The most distinctive residue at this site on the transcriptional regulator ClgR is a helical arginine, which hydrogen-bonds to the backbone of both CDR1 and CDR3 of the starting nanobody. All structures and outcomes here are computed, with no assay behind them.

Target: MASLVREVIGEVLRGARTSQGRTLREVSDAARVSLGYLSEVERGRKEPSSELLNAICDALRVPLSEVLLDAGERMAREERAAHTATTIDASTKIVIPPVVSLAVA

Starting nanobody: QVQLVETGGGLVQPGGSLRLSCTASGFQSLFSTNNWVRQAPGKGLEWLSGINNLNGKTYYVDSVKGRFTISRDNAKNTLYLQMNSLQPDDTAVYFCARTYLGFPSLDPGQVYWGQGTQVTVSS

That arginine is ClgR's Arg74. Numbering is sequential along each chain, without an antibody scheme. Every substitution is in the binder and is judged against the baseline, the best design so far.

## Round 1: positions 59, 101 and 112

Incorporating leucine in place of Tyr59, tyrosine in place of Leu101 and tryptophan in place of Tyr112 is predicted to reduce affinity sharply. Originally, Tyr59 rests on target Val99 and Val100, Leu101 on Gly15 and Ser101, and Tyr112 hydrogen-bonds to Glu73 and Arg77. The variant has no reliable pose, and the three effects cannot be separated.

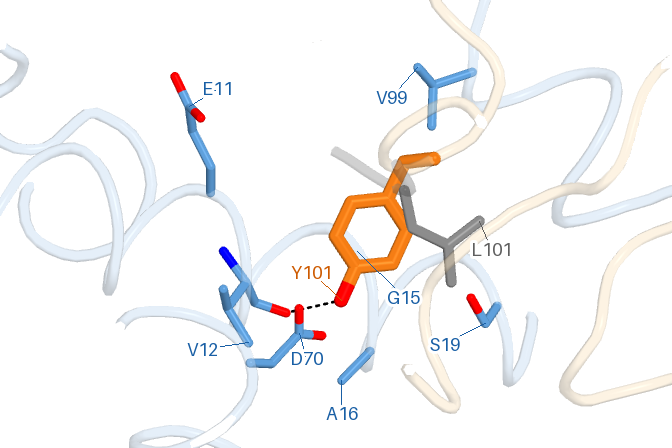
Tyrosine (orange) in place of Leu101 (gray), with target residues including Gly15 and Ala16 in blue. Dashes in these pictures mark polar contacts in a single prediction; only those that persist from model to model count as bonds in the text.

## Round 2: positions 102, 106 and 109

Aspartate in place of Gly102, tyrosine in place of Leu106 and isoleucine in place of Gly109 are evaluated, and the result is a looser predicted binder. Gly109's backbone normally bonds to target Arg77, while the other two hardly engage. No dependable complex emerges; losing two glycines may restrict CDR3.

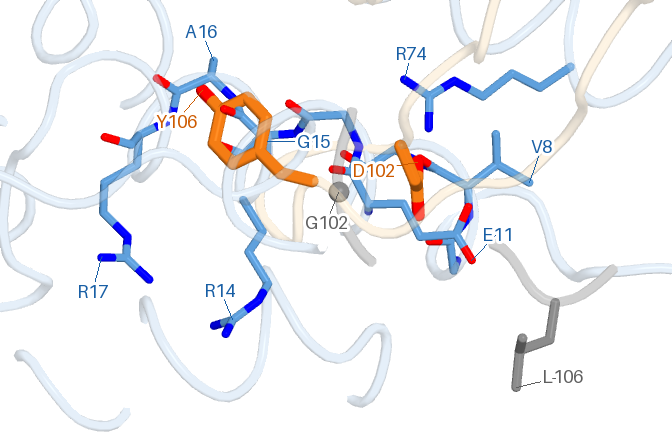
Tyr106 and Asp102 overlaid on the earlier pose, with target Glu11, Arg14 and Gly15.

## Round 3: position 110

Due to phenylalanine in place of Gln110, the modelled interaction is undermined. The glutamine only grazes target Arg77 and the variant's placement is uncertain, so the contacts offer no explanation.

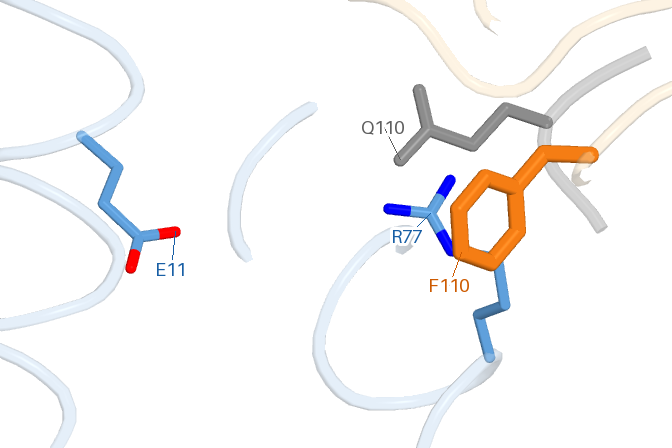
Phenylalanine in place of Gln110, with target Glu11 and Arg77.

## Round 4: position 30

Incorporating arginine in place of Leu30 is predicted to boost affinity greatly. Leucine merely brushes target Asp70, whereas arginine forms a salt bridge with Glu66, so a long cation apparently suits this acidic stretch of helix. Binder Ser29 also gains packing against Asp70, and Tyr59 a hydrogen bond to the target backbone at Val99. Arg30 joins the baseline.

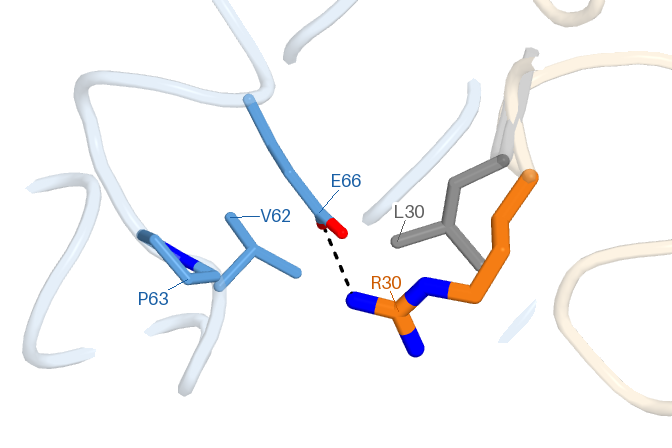
Arginine in place of Leu30, with target Val62, Pro63 and Glu66.

## Round 5: position 111

Here alanine in place of Val111 is tested, and the binder is computed to be much looser. The backbone hydrogen bond to target Arg77 disappears and the nanobody sits differently. Alanine has the same backbone, so valine may help position this version of the loop.

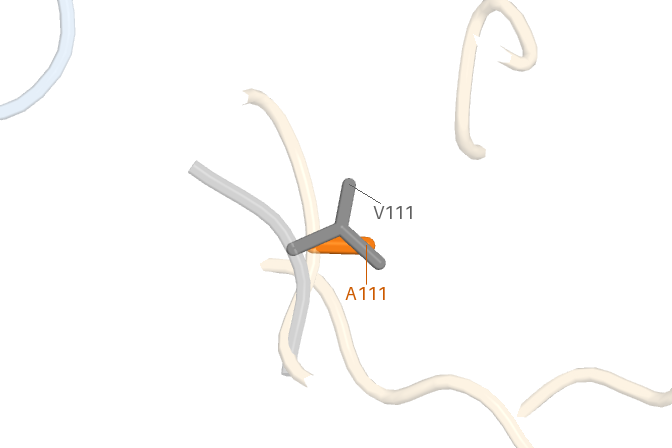
Alanine in place of Val111, with the old binder laid onto the new pose.

## Round 6: positions 31 and 50

With asparagine in place of Phe31 and valine in place of Gly50, the predicted interaction is badly undermined. Phe31 fills a patch including target Val12, Ala16, Val62 and Val67, while Gly50 scarcely reaches Val100. Losing that hydrophobic packing is a plausible cause, but the substitutions come together and leave no trustworthy pose.

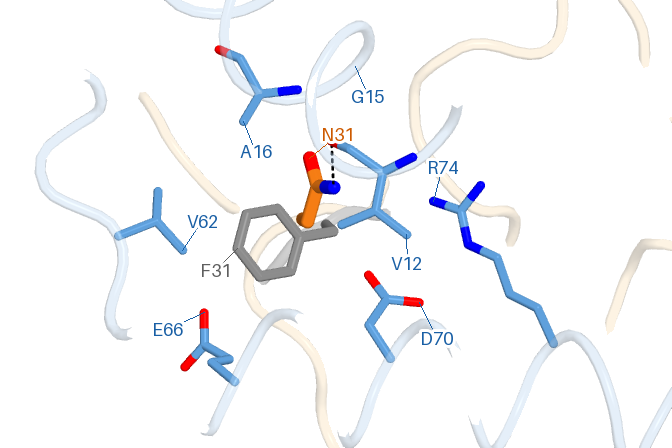
Asparagine in place of Phe31, with target Val12, Ala16 and Val62.

## Round 7: positions 52 and 108

Incorporating histidine in place of Asn52 and asparagine in place of Pro108 is expected to cut affinity steeply. Asn52 hydrogen-bonds to target Ser19 and the Val100 backbone; Pro108 skims Ala90. The variant cannot be placed reliably. Histidine may fit those bonds poorly, or the loop may need proline's stiffness.

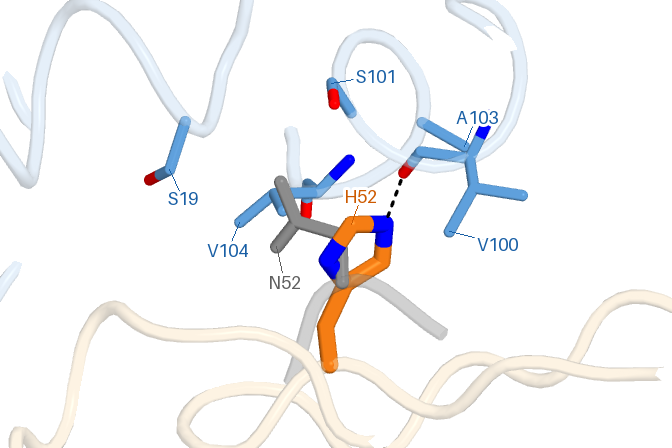
Histidine in place of Asn52, with target Ser19 and Val100.

## Round 8: positions 34, 103 and 111

This round evaluates aspartate in place of Asn34, glycine in place of Phe103 and aspartate in place of Val111, and predicted binding is about as tight as the baseline's. Positions 34 and 103 engage little before or after, and 111 keeps its backbone bond to target Arg77. Binder Gln110 gains a similar bond, while Asn35 loses target Ile96 and Asn52 loses Val100. The baseline stays.

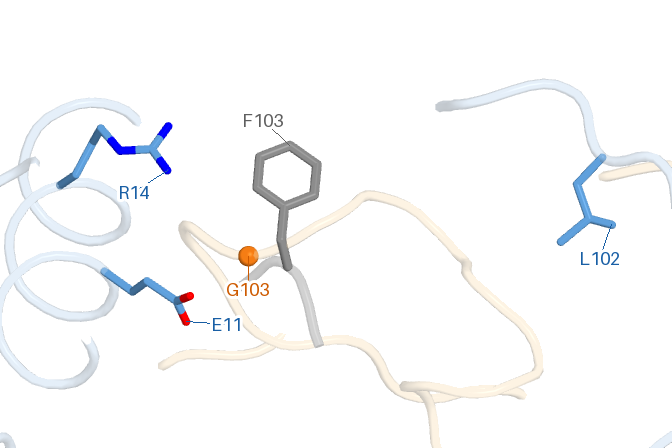
Glycine in place of Phe103, with target Glu11, Arg14 and Leu102.

## Round 9: position 35

Due to tyrosine in place of Asn35, the computed interaction is severely weakened. Asn35 lies against target Ile96. No convincing pose results, perhaps because the ring is too large for the space.

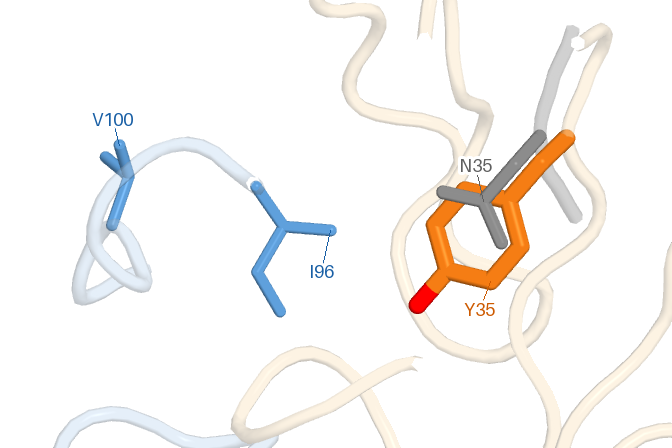
Tyrosine in place of Asn35, with target Ile96 and Val100.

## Round 10: position 108

Incorporating tyrosine in place of Pro108 is predicted to reduce affinity drastically. Proline hardly meets target Ala90, yet the pose becomes uncertain. As in round 7, this suggests a role in shaping CDR3.

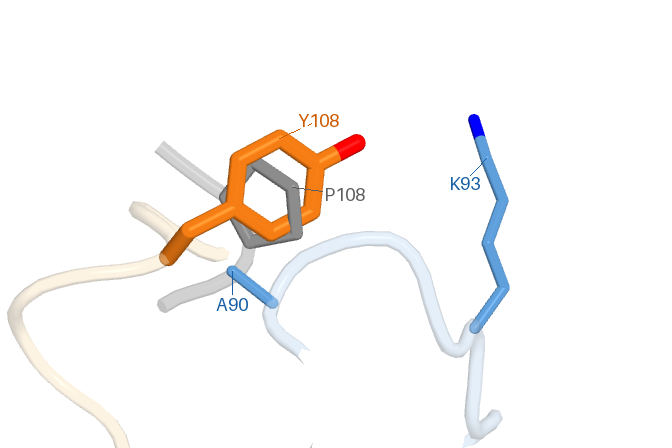
Tyrosine in place of Pro108, overlaid on the earlier pose with target Ala90 and Lys93.

## Round 11: position 111

Aspartate in place of Val111 is now evaluated alone, giving a looser predicted binder. Its backbone bond to target Arg77 survives and binder Gln110 adds another, but Phe31 loses its bond to target Arg74, Tyr100 its bond to Glu73, and Asn35 its packing on Ile96. The companion substitutions in round 8 apparently offset this cost.

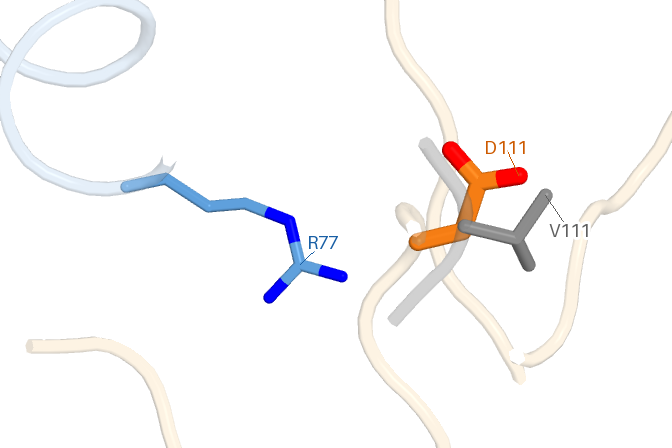
Aspartate in place of Val111, with target Arg77.

## Round 12: positions 103, 110 and 111

Due to arginine in place of Phe103, phenylalanine in place of Gln110 and alanine in place of Val111, the modelled interaction is reinforced. Where Phe103 only grazes target Glu11, arginine forms salt bridges with Glu11 and Glu78, though near the like charges of Arg74 and Arg77. Phe110 finds hydrophobic partners in target Ile94 and Ile96, as binder Asn35 and Trp47 release Ile96. Ala111 keeps the Arg77 bond and adds packing.

All three carry forward. Phe110 and Ala111 each hurt alone on earlier baselines, so their effects seem to depend on context.

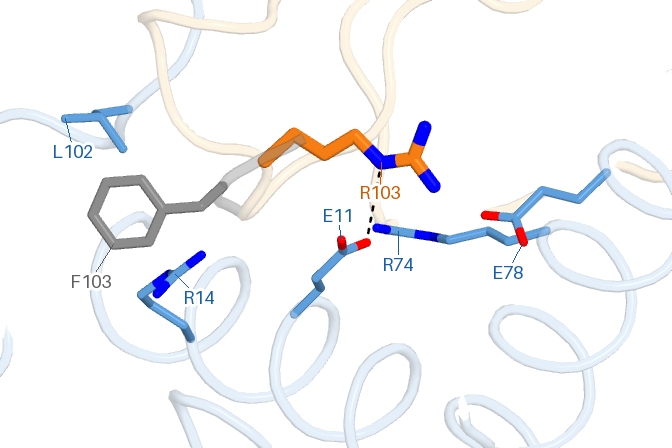
Arginine in place of Phe103, with target Glu11, Arg74 and Glu78.

## Round 13: positions 55 and 101

Incorporating phenylalanine in place of Asn55 and isoleucine in place of Leu101 is expected to lower affinity greatly. Asn55 bonds to the target backbone at Ser19, and Leu101 covers Gly15 while its backbone bonds to Arg74. Without a reliable pose, either the missing amide or isoleucine's branching could be responsible.

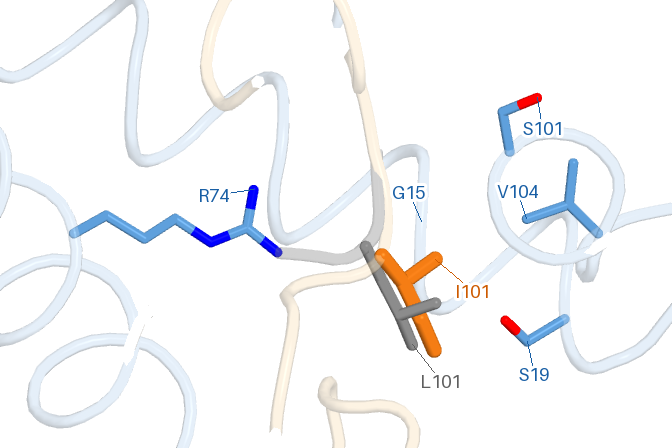
Isoleucine in place of Leu101, with target Gly15, Ser19 and Arg74.

## Round 14: positions 101 and 103

Tyrosines in place of Leu101 and Arg103 are tested, and the predicted binder is far looser. The charge that pairs with target Glu11 and Glu78 is gone, and no clear pose remains. Every variant replacing Leu101 has fared badly, hinting at a close fit over Gly15, though none isolates it.

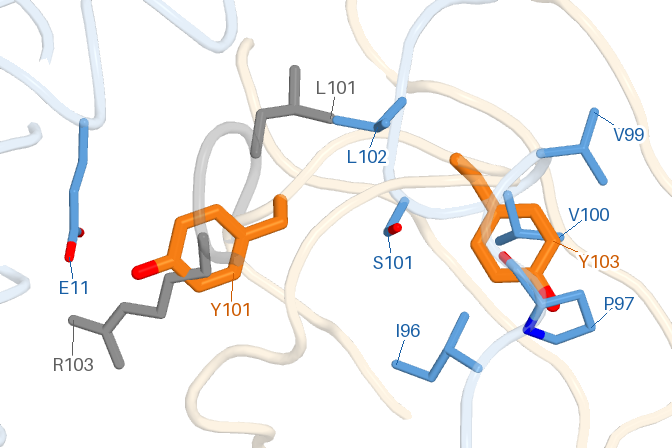
Tyr101 and Tyr103 overlaid on the earlier pose, with target Glu11, Ile96 and Val100.

## Round 15: positions 99 and 103

With alanine in place of Thr99 and lysine in place of Arg103, the computed interaction is strengthened. The pose shifts: position 99 leaves target Ile96, and binder Trp47 and Tyr59 lose packing on Pro97 and Val99. Lysine keeps the Glu11 bridge, drops Glu78 and no longer crowds Arg74 and Arg77. Reduced repulsion may help, but neither substitution is tested alone. Both are kept.

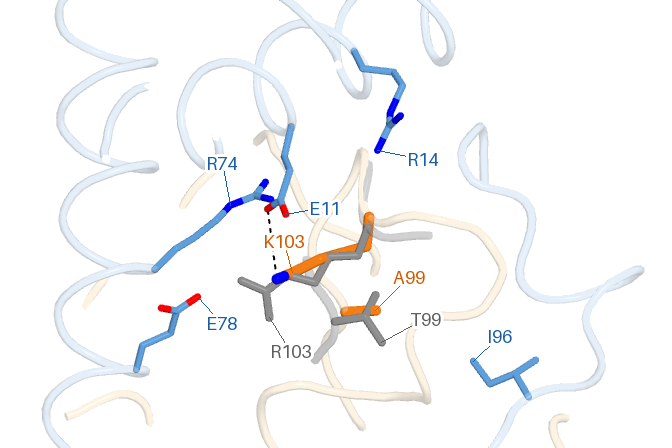
Lysine in place of Arg103 and alanine in place of Thr99, with target Glu11, Glu78 and Ile96.

## Round 16: position 102

Incorporating glutamate in place of Gly102 is predicted to reduce affinity. Glycine's backbone bond to target Arg14 gives way to a salt bridge with it, and the pose shifts. Glutamate also presses against Glu11, so repulsion or lost flexibility may outweigh the new pairing.

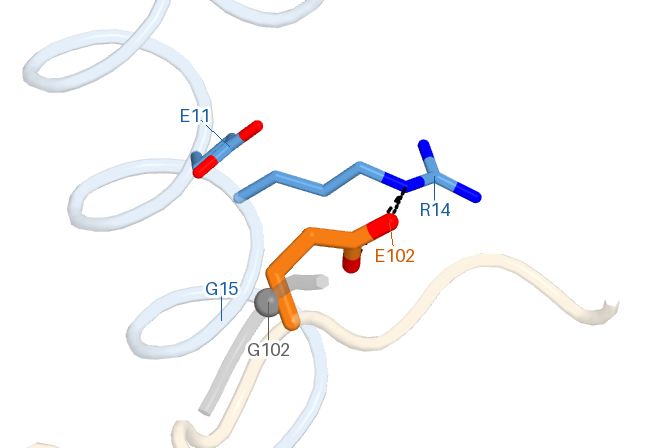
Glutamate in place of Gly102, with target Glu11, Arg14 and Gly15.

## What ClgR wants from a binder

The best design is round 15's, with Arg30, Ala99, Lys103, Phe110 and Ala111, and its predicted binding is far better than the start's.

Final sequence: QVQLVETGGGLVQPGGSLRLSCTASGFQSRFSTNNWVRQAPGKGLEWLSGINNLNGKTYYVDSVKGRFTISRDNAKNTLYLQMNSLQPDDTAVYFCARAYLGKPSLDPGFAYWGQGTQVTVSS

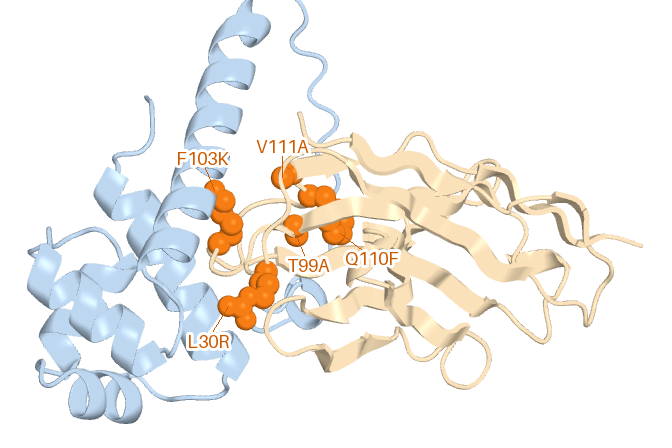
The final complex, with ClgR pale blue, the binder pale orange and side chains differing from the start as orange spheres.

The predictions favor positive side chains facing the target's glutamates. Arg30 opposite Glu66 is the one gain shown in isolation, and Lys103 opposite Glu11 follows the same theme. The modelled hydrophobic contacts come from binder Phe31 in the valine-rich patch, Phe27 on Leu69, Leu54 on Ala16 and Leu101 on Gly15. Around them, binder Asn52 and Asn55 bond to Ser19, Tyr100 and Tyr112 bond to Glu73, and the backbone at 31, 101, 102 and 111 engages the target's arginines.

The predictions disfavor tyrosine at 35, replacing Pro108, and an acid introduced alone at 102 or 111. They support Phe110 and Ala111 only together and alongside a cation at 103.